Side-chain swaps in a nanobody designed against a Chloroflexota GTP-binding protein

A phenylalanine near the amino terminus of the target, a GTP-binding protein from Chloroflexota, offered its ring to several CDR2 residues of the starting nanobody. All structures and binding outcomes here were computer predictions, and none was measured.

Target sequence: MEKNNSFQMKICVVGTFAVGKSSLVRRFVENRFDSHYVNTIGATIRQKKLIWDGLSINMNIWDMEDNTDVMHSSYLWEANAFLAVCDLSRLQTIPFLWSNIRQLQIHYPNVPVIVAGNKVDLVKQPRLPLPDDLQESVEAVVLTSAKTGENVYRLFSLMANKMVAPAAVSVY

Starting nanobody: QVQLVESGGGLVQPRGSLRLSCAASGFTISDYAISWYRQAPGKEREMVSTILMRIGKSNYSDSVKGRFTISRDNAKNTVYLHMNSLKPEDTAVYYCNAINKRNRPWGQGTQVTVSS

In silico complex, binder last:
């Protein structure tokens, strides 16, 4: 009853071991006093309500376990967006990111993919190399730090924009 | 010229049904959020229903939930409001608009009158 005027949106977060995807989600969600979560086998689900351009949105963020076999999980079904994460301080996580993006686009071609290059606090000149085809096909790339909070709110606000009204003016 | 044009209103008996149309011209509505609003005489304009065109999700005000359904037809660049189980309280001028920070001026709307 309390959520009957909110849009319910499912966001699935994917990434290899220790890229900090759970820390990103917690940093976004726990910036407020209303942090709640549910554990299931293979995922932790966290909820965050936000207002985007006057619309009430309840984000249901599925923080998937660290393993590529999650790509074939039914937990990805009905996703409204994907957040694919890598660790900029560990270059070996980048090829896994590329593989994750490609698999998501094969299996879920109409679902937007947003990319986070996490842990910018650990590198001097952070950049995320993406092949040209991936650069053209993902909705956005954001460089983040869950530790410092850099671009964490911007990342999730951009995700809301890409799900709701990508042709509209960007949100704060 | 960017326009959203409302149509389909009319006089209907209680518990009757109507389908309103919101036809877009001059732009493609598939990347916007489109809302229906209504305004009864002497009252403030209120939101009735919204559809997120990109992902196909919709919501409704409590006063119409379960009776109204919003839908889209991307090929016709049109959004519909299917109104069922109509009540005299639903009597209003109905408007559609794109929700963004650059709102268009309101159109003429379409009158729905539910006889008592």

Residues were numbered sequentially along each chain, not by an antibody scheme. That phenylalanine, Phe7, formed a hydrophobic surface with target Met9, Leu55 and Val164. Every swap was made in the nanobody, and each mutant was compared with the parent sequence, the best design up to that point.

Leu52Pro + Arg54Thr + Ser58Gln + Lys101Arg was predicted to be strongly deleterious. In the parent's CDR2, Leu52 had rested against target Phe7 and Val164, and Arg54 had formed a salt bridge with target Glu139. The mutant could not be placed reliably, perhaps because proline distorted the loop while threonine removed the charge.

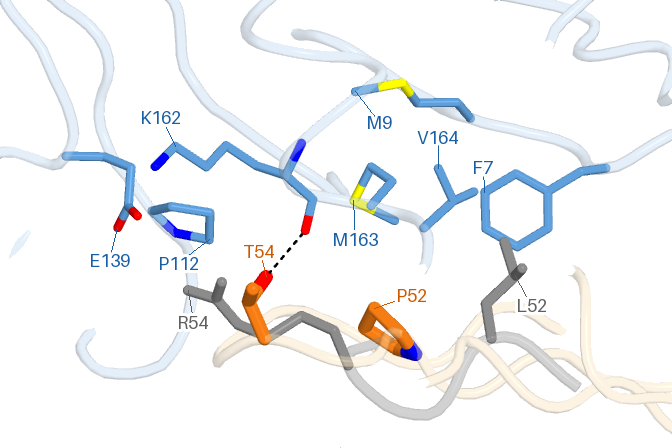
Arg54Thr and Leu52Pro are shown near target Phe7, Glu139 and Val164, with old side chains gray, new ones orange and target residues blue. The close-ups each come from a single predicted structure, whose polar contacts are dashed; only those that persist from model to model count as bonds in the text.

Leu52Ile + Ile55Ala + Ser58Thr + Ile99Leu was predicted to be beneficial and became the parent sequence. Ile52 retained target Phe7 and Val164 and also reached Met9 and Leu55, while the smaller Ala55 kept target Met9 but gave up Asn80 and Met163. Thr58, and Leu99 in CDR3, behaved like their predecessors. Fuller coverage of the hydrophobic surface plausibly helped, although no swap could be credited alone.

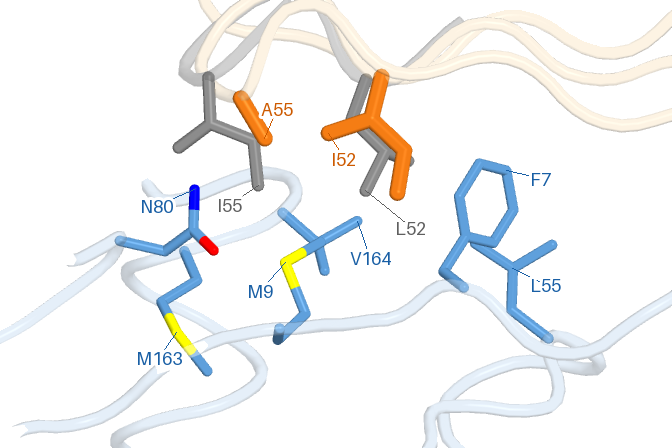
Leu52Ile and Ile55Ala appear with target Phe7, Met9, Leu55 and Val164.

For Ala55Arg + Asn59His, the prediction was severely deleterious. Both swaps lay in CDR2, where Ala55 had touched target Met9, and Asn59 had met target Phe7 and hydrogen-bonded to the Asn5 backbone. No dependable complex emerged; the larger side chains may have crowded this surface or broken the bond.

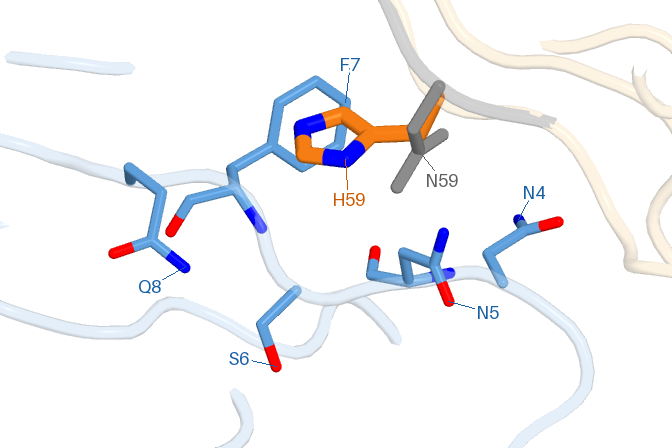
Asn59His is overlaid on the parent's pose beside target Asn5 and Phe7.

Ile34Thr + Arg54Gly + Lys57Leu + Lys101Gly was predicted to be highly deleterious. Arg54 had paired with target Glu139 and the Lys162 backbone, and Lys57 had hydrogen-bonded to the backbone of target Gln8. Ile34 and Lys101 had made little or no contact. Loss of the polar CDR2 anchors was a reasonable explanation, but the mutant's placement was too uncertain to confirm it.

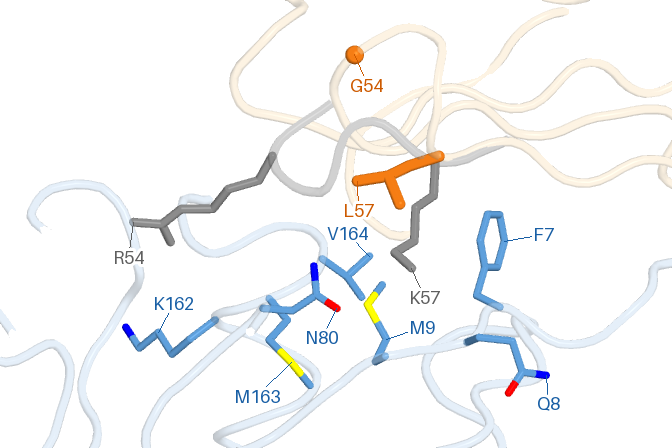
Lys57Leu and Arg54Gly are laid onto the parent's pose near target Phe7, Gln8 and Lys162.

A strongly deleterious effect was predicted for Asp31Tyr + Ile52Arg + Arg54Met + Asn59Leu. The swaps put a charge where Ile52 had sat among hydrophobic residues, and nonpolar groups where Arg54 and Asn59 had bonded to target Glu139 and Asn5. This reversal of chemistry may explain why no trustworthy arrangement was found.

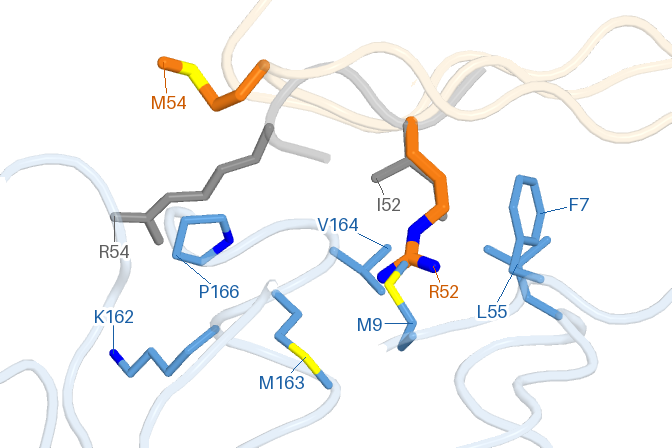
Arg54Met and Ile52Arg are superimposed on the parent's pose with target Phe7, Met9, Val164 and Pro166.

Lys101Gly alone was predicted to be beneficial and was carried forward. The CDR3 lysine had only grazed target Ala168, whereas the glycine backbone hydrogen-bonded to target Asp53, and neighboring Asn100 settled against target Ala168. Glycine's flexibility probably let the loop turn its backbone toward the aspartate. In the earlier mutant containing this swap, its companions had evidently masked any benefit.

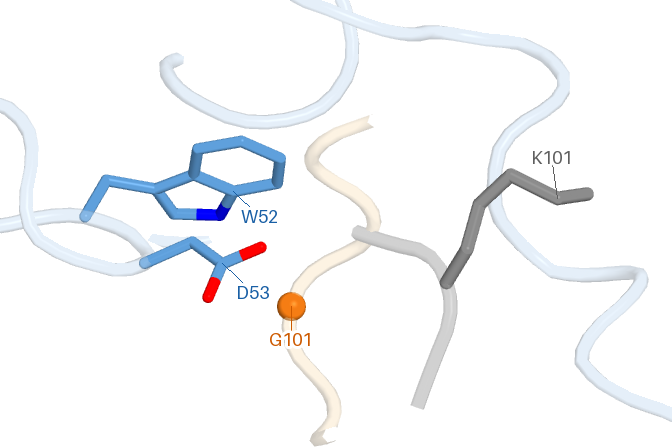
Lys101Gly is shown beside target Trp52 and Asp53, with the old binder laid onto the new pose.

Ile52Val was predicted to be sharply deleterious. Valine still met target Phe7 and Val164 but no longer reached Met9 or Leu55, and binder Asn100 lost its contact with target Ala168. Since valine is just one carbon smaller and similarly branched, the result suggested that reach across the hydrophobic surface mattered.

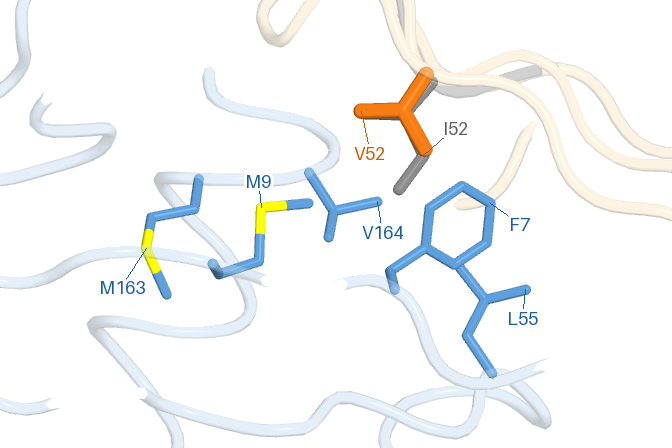
Ile52Val is drawn among target Phe7, Met9, Leu55 and Val164.

Asp31Pro + Arg54Phe + Lys57Asn + Leu99Gly gave a severely deleterious prediction. The modelled nanobody moved to another surface, with Phe54 against target Trp98 and Pro129 through Pro131, and Asn57 hydrogen-bonded to target Arg127. Removing the side chains that had engaged target Glu139, Gln8 and Leu55 presumably released the original site, and the new contacts did not compensate.

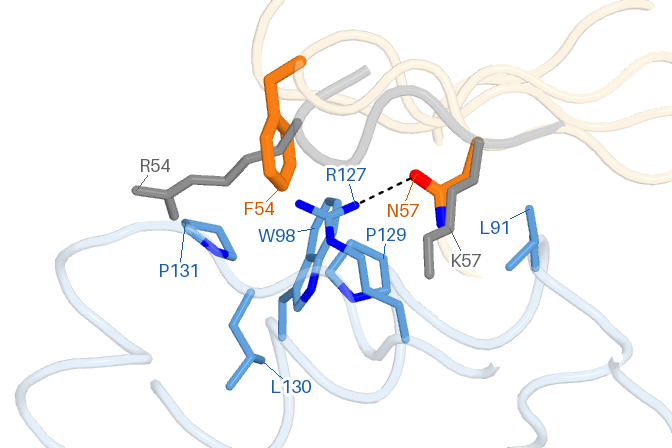
Arg54Phe and Lys57Asn appear near target Trp98, Arg127 and Pro129, with the old binder laid onto the new pose.

The single swap Ile52Met was predicted to be strongly deleterious. Isoleucine had spanned target Phe7, Met9, Leu55 and Val164, but with methionine the complex could not be modelled with confidence. Hydrophobicity alone thus seemed insufficient; a flexible, unbranched chain may have fitted the space less snugly.

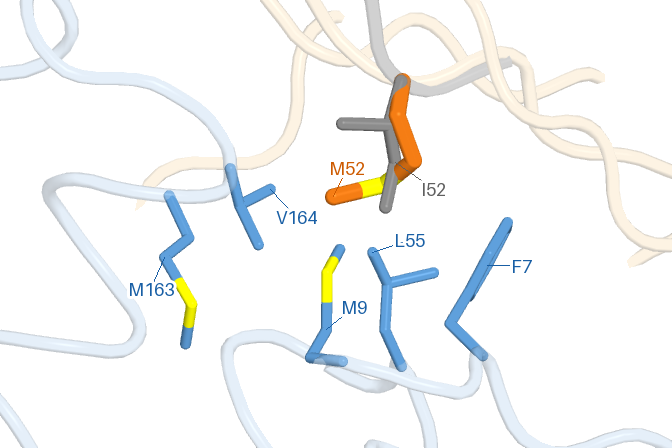
Ile52Met is overlaid on the parent's pose among target Phe7, Met9, Leu55 and Val164.

With Ala33Gly + Thr50Pro + Ile52Thr + Asn59Val, the predicted effect was highly deleterious. Thr50, Ile52 and Asn59 had all leaned on target Phe7, while Ala33 in CDR1 was peripheral. The mutant's position remained uncertain, possibly because so much of the surface around the ring changed at once.

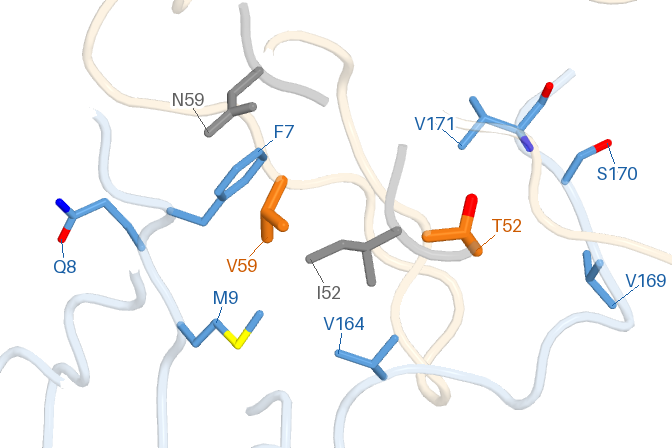
Ile52Thr and Asn59Val are shown with target Phe7, Gln8, Met9 and Val164.

Arg102Phe + Arg104Thr, both in CDR3, was predicted to be deleterious. Arg102 had brushed target Asp53 and Val171, whereas Phe102 packed against target Val169, joined by binder Phe27 and Tyr32. Position 104 made no lasting contact in either form. Contacts with target Pro166, Ala167 and Ala168 were lost, so the new hydrophobic cluster may have cost more than it supplied.

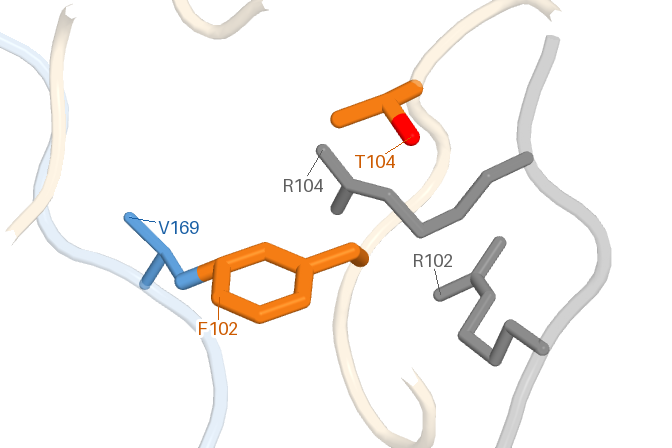
Arg102Phe and Arg104Thr appear with target Val169, with the old binder laid onto the new pose.

Leu99His + Arg102Gln was predicted to be beneficial, and both swaps entered the parent sequence. His99 preserved leucine's packing against target Asp53 and Leu55 and added a hydrogen bond to the Asp53 backbone, while Gln102 stayed marginal. Binder Asn100 traded its contact with target Ala168 for a backbone-to-backbone bond with Val169, and binder Ile52 slipped off target Leu55. The added hydrogen bonds were a likely source of the gain, though neither swap was tested alone.

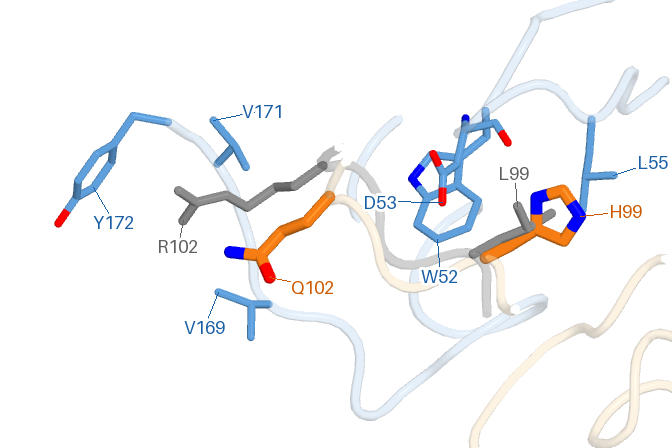
Leu99His and Arg102Gln are drawn beside target Asp53, Leu55 and Val169.

The prediction for Ala33Phe + Lys57Trp + Gly101Trp + Gln102Arg was strongly deleterious. Large aromatic groups replaced a small CDR1 residue, the lysine bonded to target Gln8 and the glycine bonded to target Asp53. Crowding and lost hydrogen bonds were both plausible, but there was no reliable structure to distinguish them.

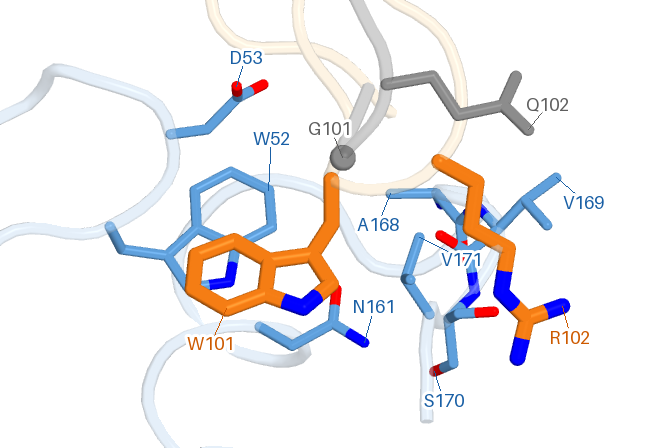
Gly101Trp and Gln102Arg are laid onto the parent's pose near target Trp52, Asp53 and Val169.

Ile52Leu + Ala55Lys was predicted to be severely deleterious. Leu52 kept target Phe7 but lost Met9 and Val164, and Lys55 found no stable partner where alanine had touched target Met9. Binder Lys57 also left that methionine. Altered branching, a charge beside a nonpolar surface, or both may have loosened CDR2.

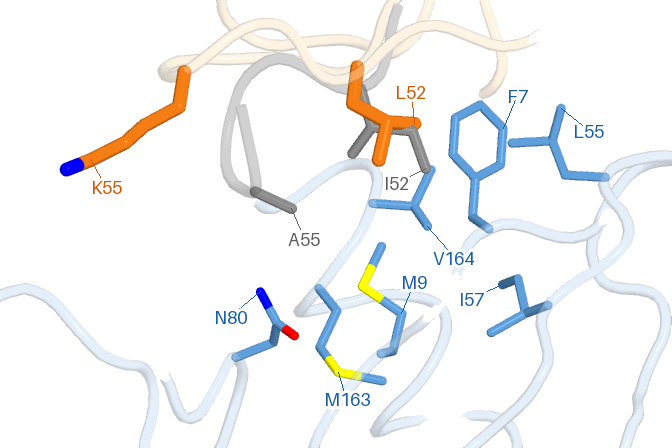
Ile52Leu and Ala55Lys are shown with target Phe7, Met9, Asn80 and Val164.

Asp31Gln + Ile52Phe + His99Pro + Gln102Arg was predicted to be highly deleterious. Asp31 had contacted target Ala167, Ile52 had fitted against target Phe7, Met9 and Val164, and His99 had bonded to target Asp53. No convincing complex was obtained. Phenylalanine may have been too bulky, and proline could not donate histidine's hydrogen bond.

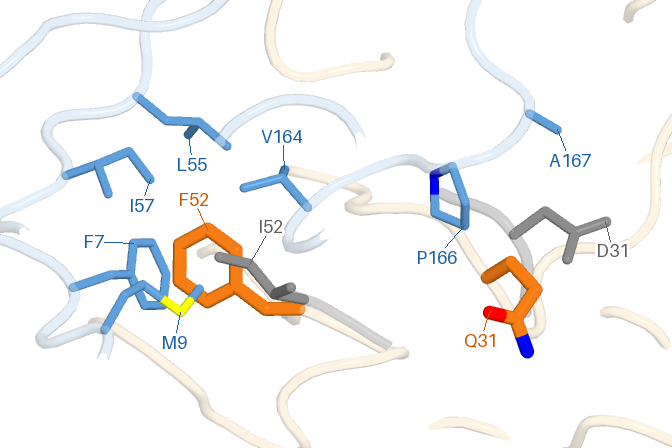
Ile52Phe and Asp31Gln are superimposed on the parent's pose near target Phe7, Met9, Val164 and Ala167.

The best design overall carried Leu52Ile + Ile55Ala + Ser58Thr + Ile99His + Lys101Gly + Arg102Gln, a set predicted to be strongly beneficial relative to the start. Its interface was modelled with confidence.

Final nanobody: QVQLVESGGGLVQPRGSLRLSCAASGFTISDYAISWYRQAPGKEREMVSTIIMRAGKTNYSDSVKGRFTISRDNAKNTVYLHMNSLKPEDTAVYYCNAHNGQNRPWGQGTQVTVSS

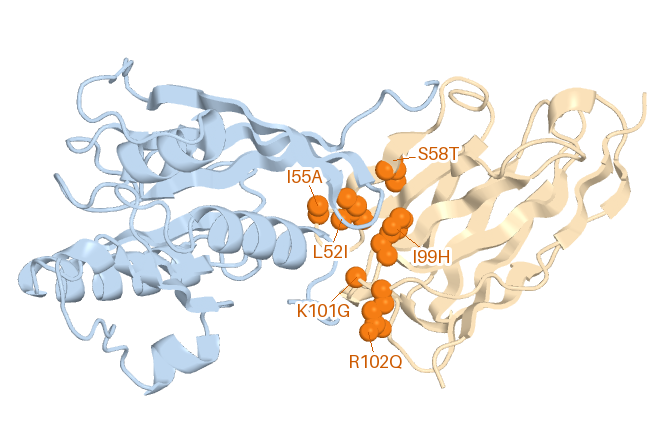
The whole final complex is shown with the target pale blue, the binder pale orange and side chains that differ from the start as orange spheres.

The predictions favored a binder whose CDR2 covered target Phe7, Met9 and Val164. Binder position 52 was best served by isoleucine, which neither valine nor methionine could replace. Around it, the favored design kept Thr50 against target Phe7 and Leu55, a small Ala55 against target Met9, a positive Arg54 opposite target Glu139, and Lys57 and Asn59 bonded to the target backbone, although these positions were only varied in combination. In CDR3, the predictions favored hydrogen bonds to target Asp53, through glycine at 101 and, less certainly, histidine at 99. They disfavored mutants that brought charge or bulk to binder positions 52 and 55, stripped away the polar CDR2 anchors, or placed prolines or large aromatic groups in the contacting loops.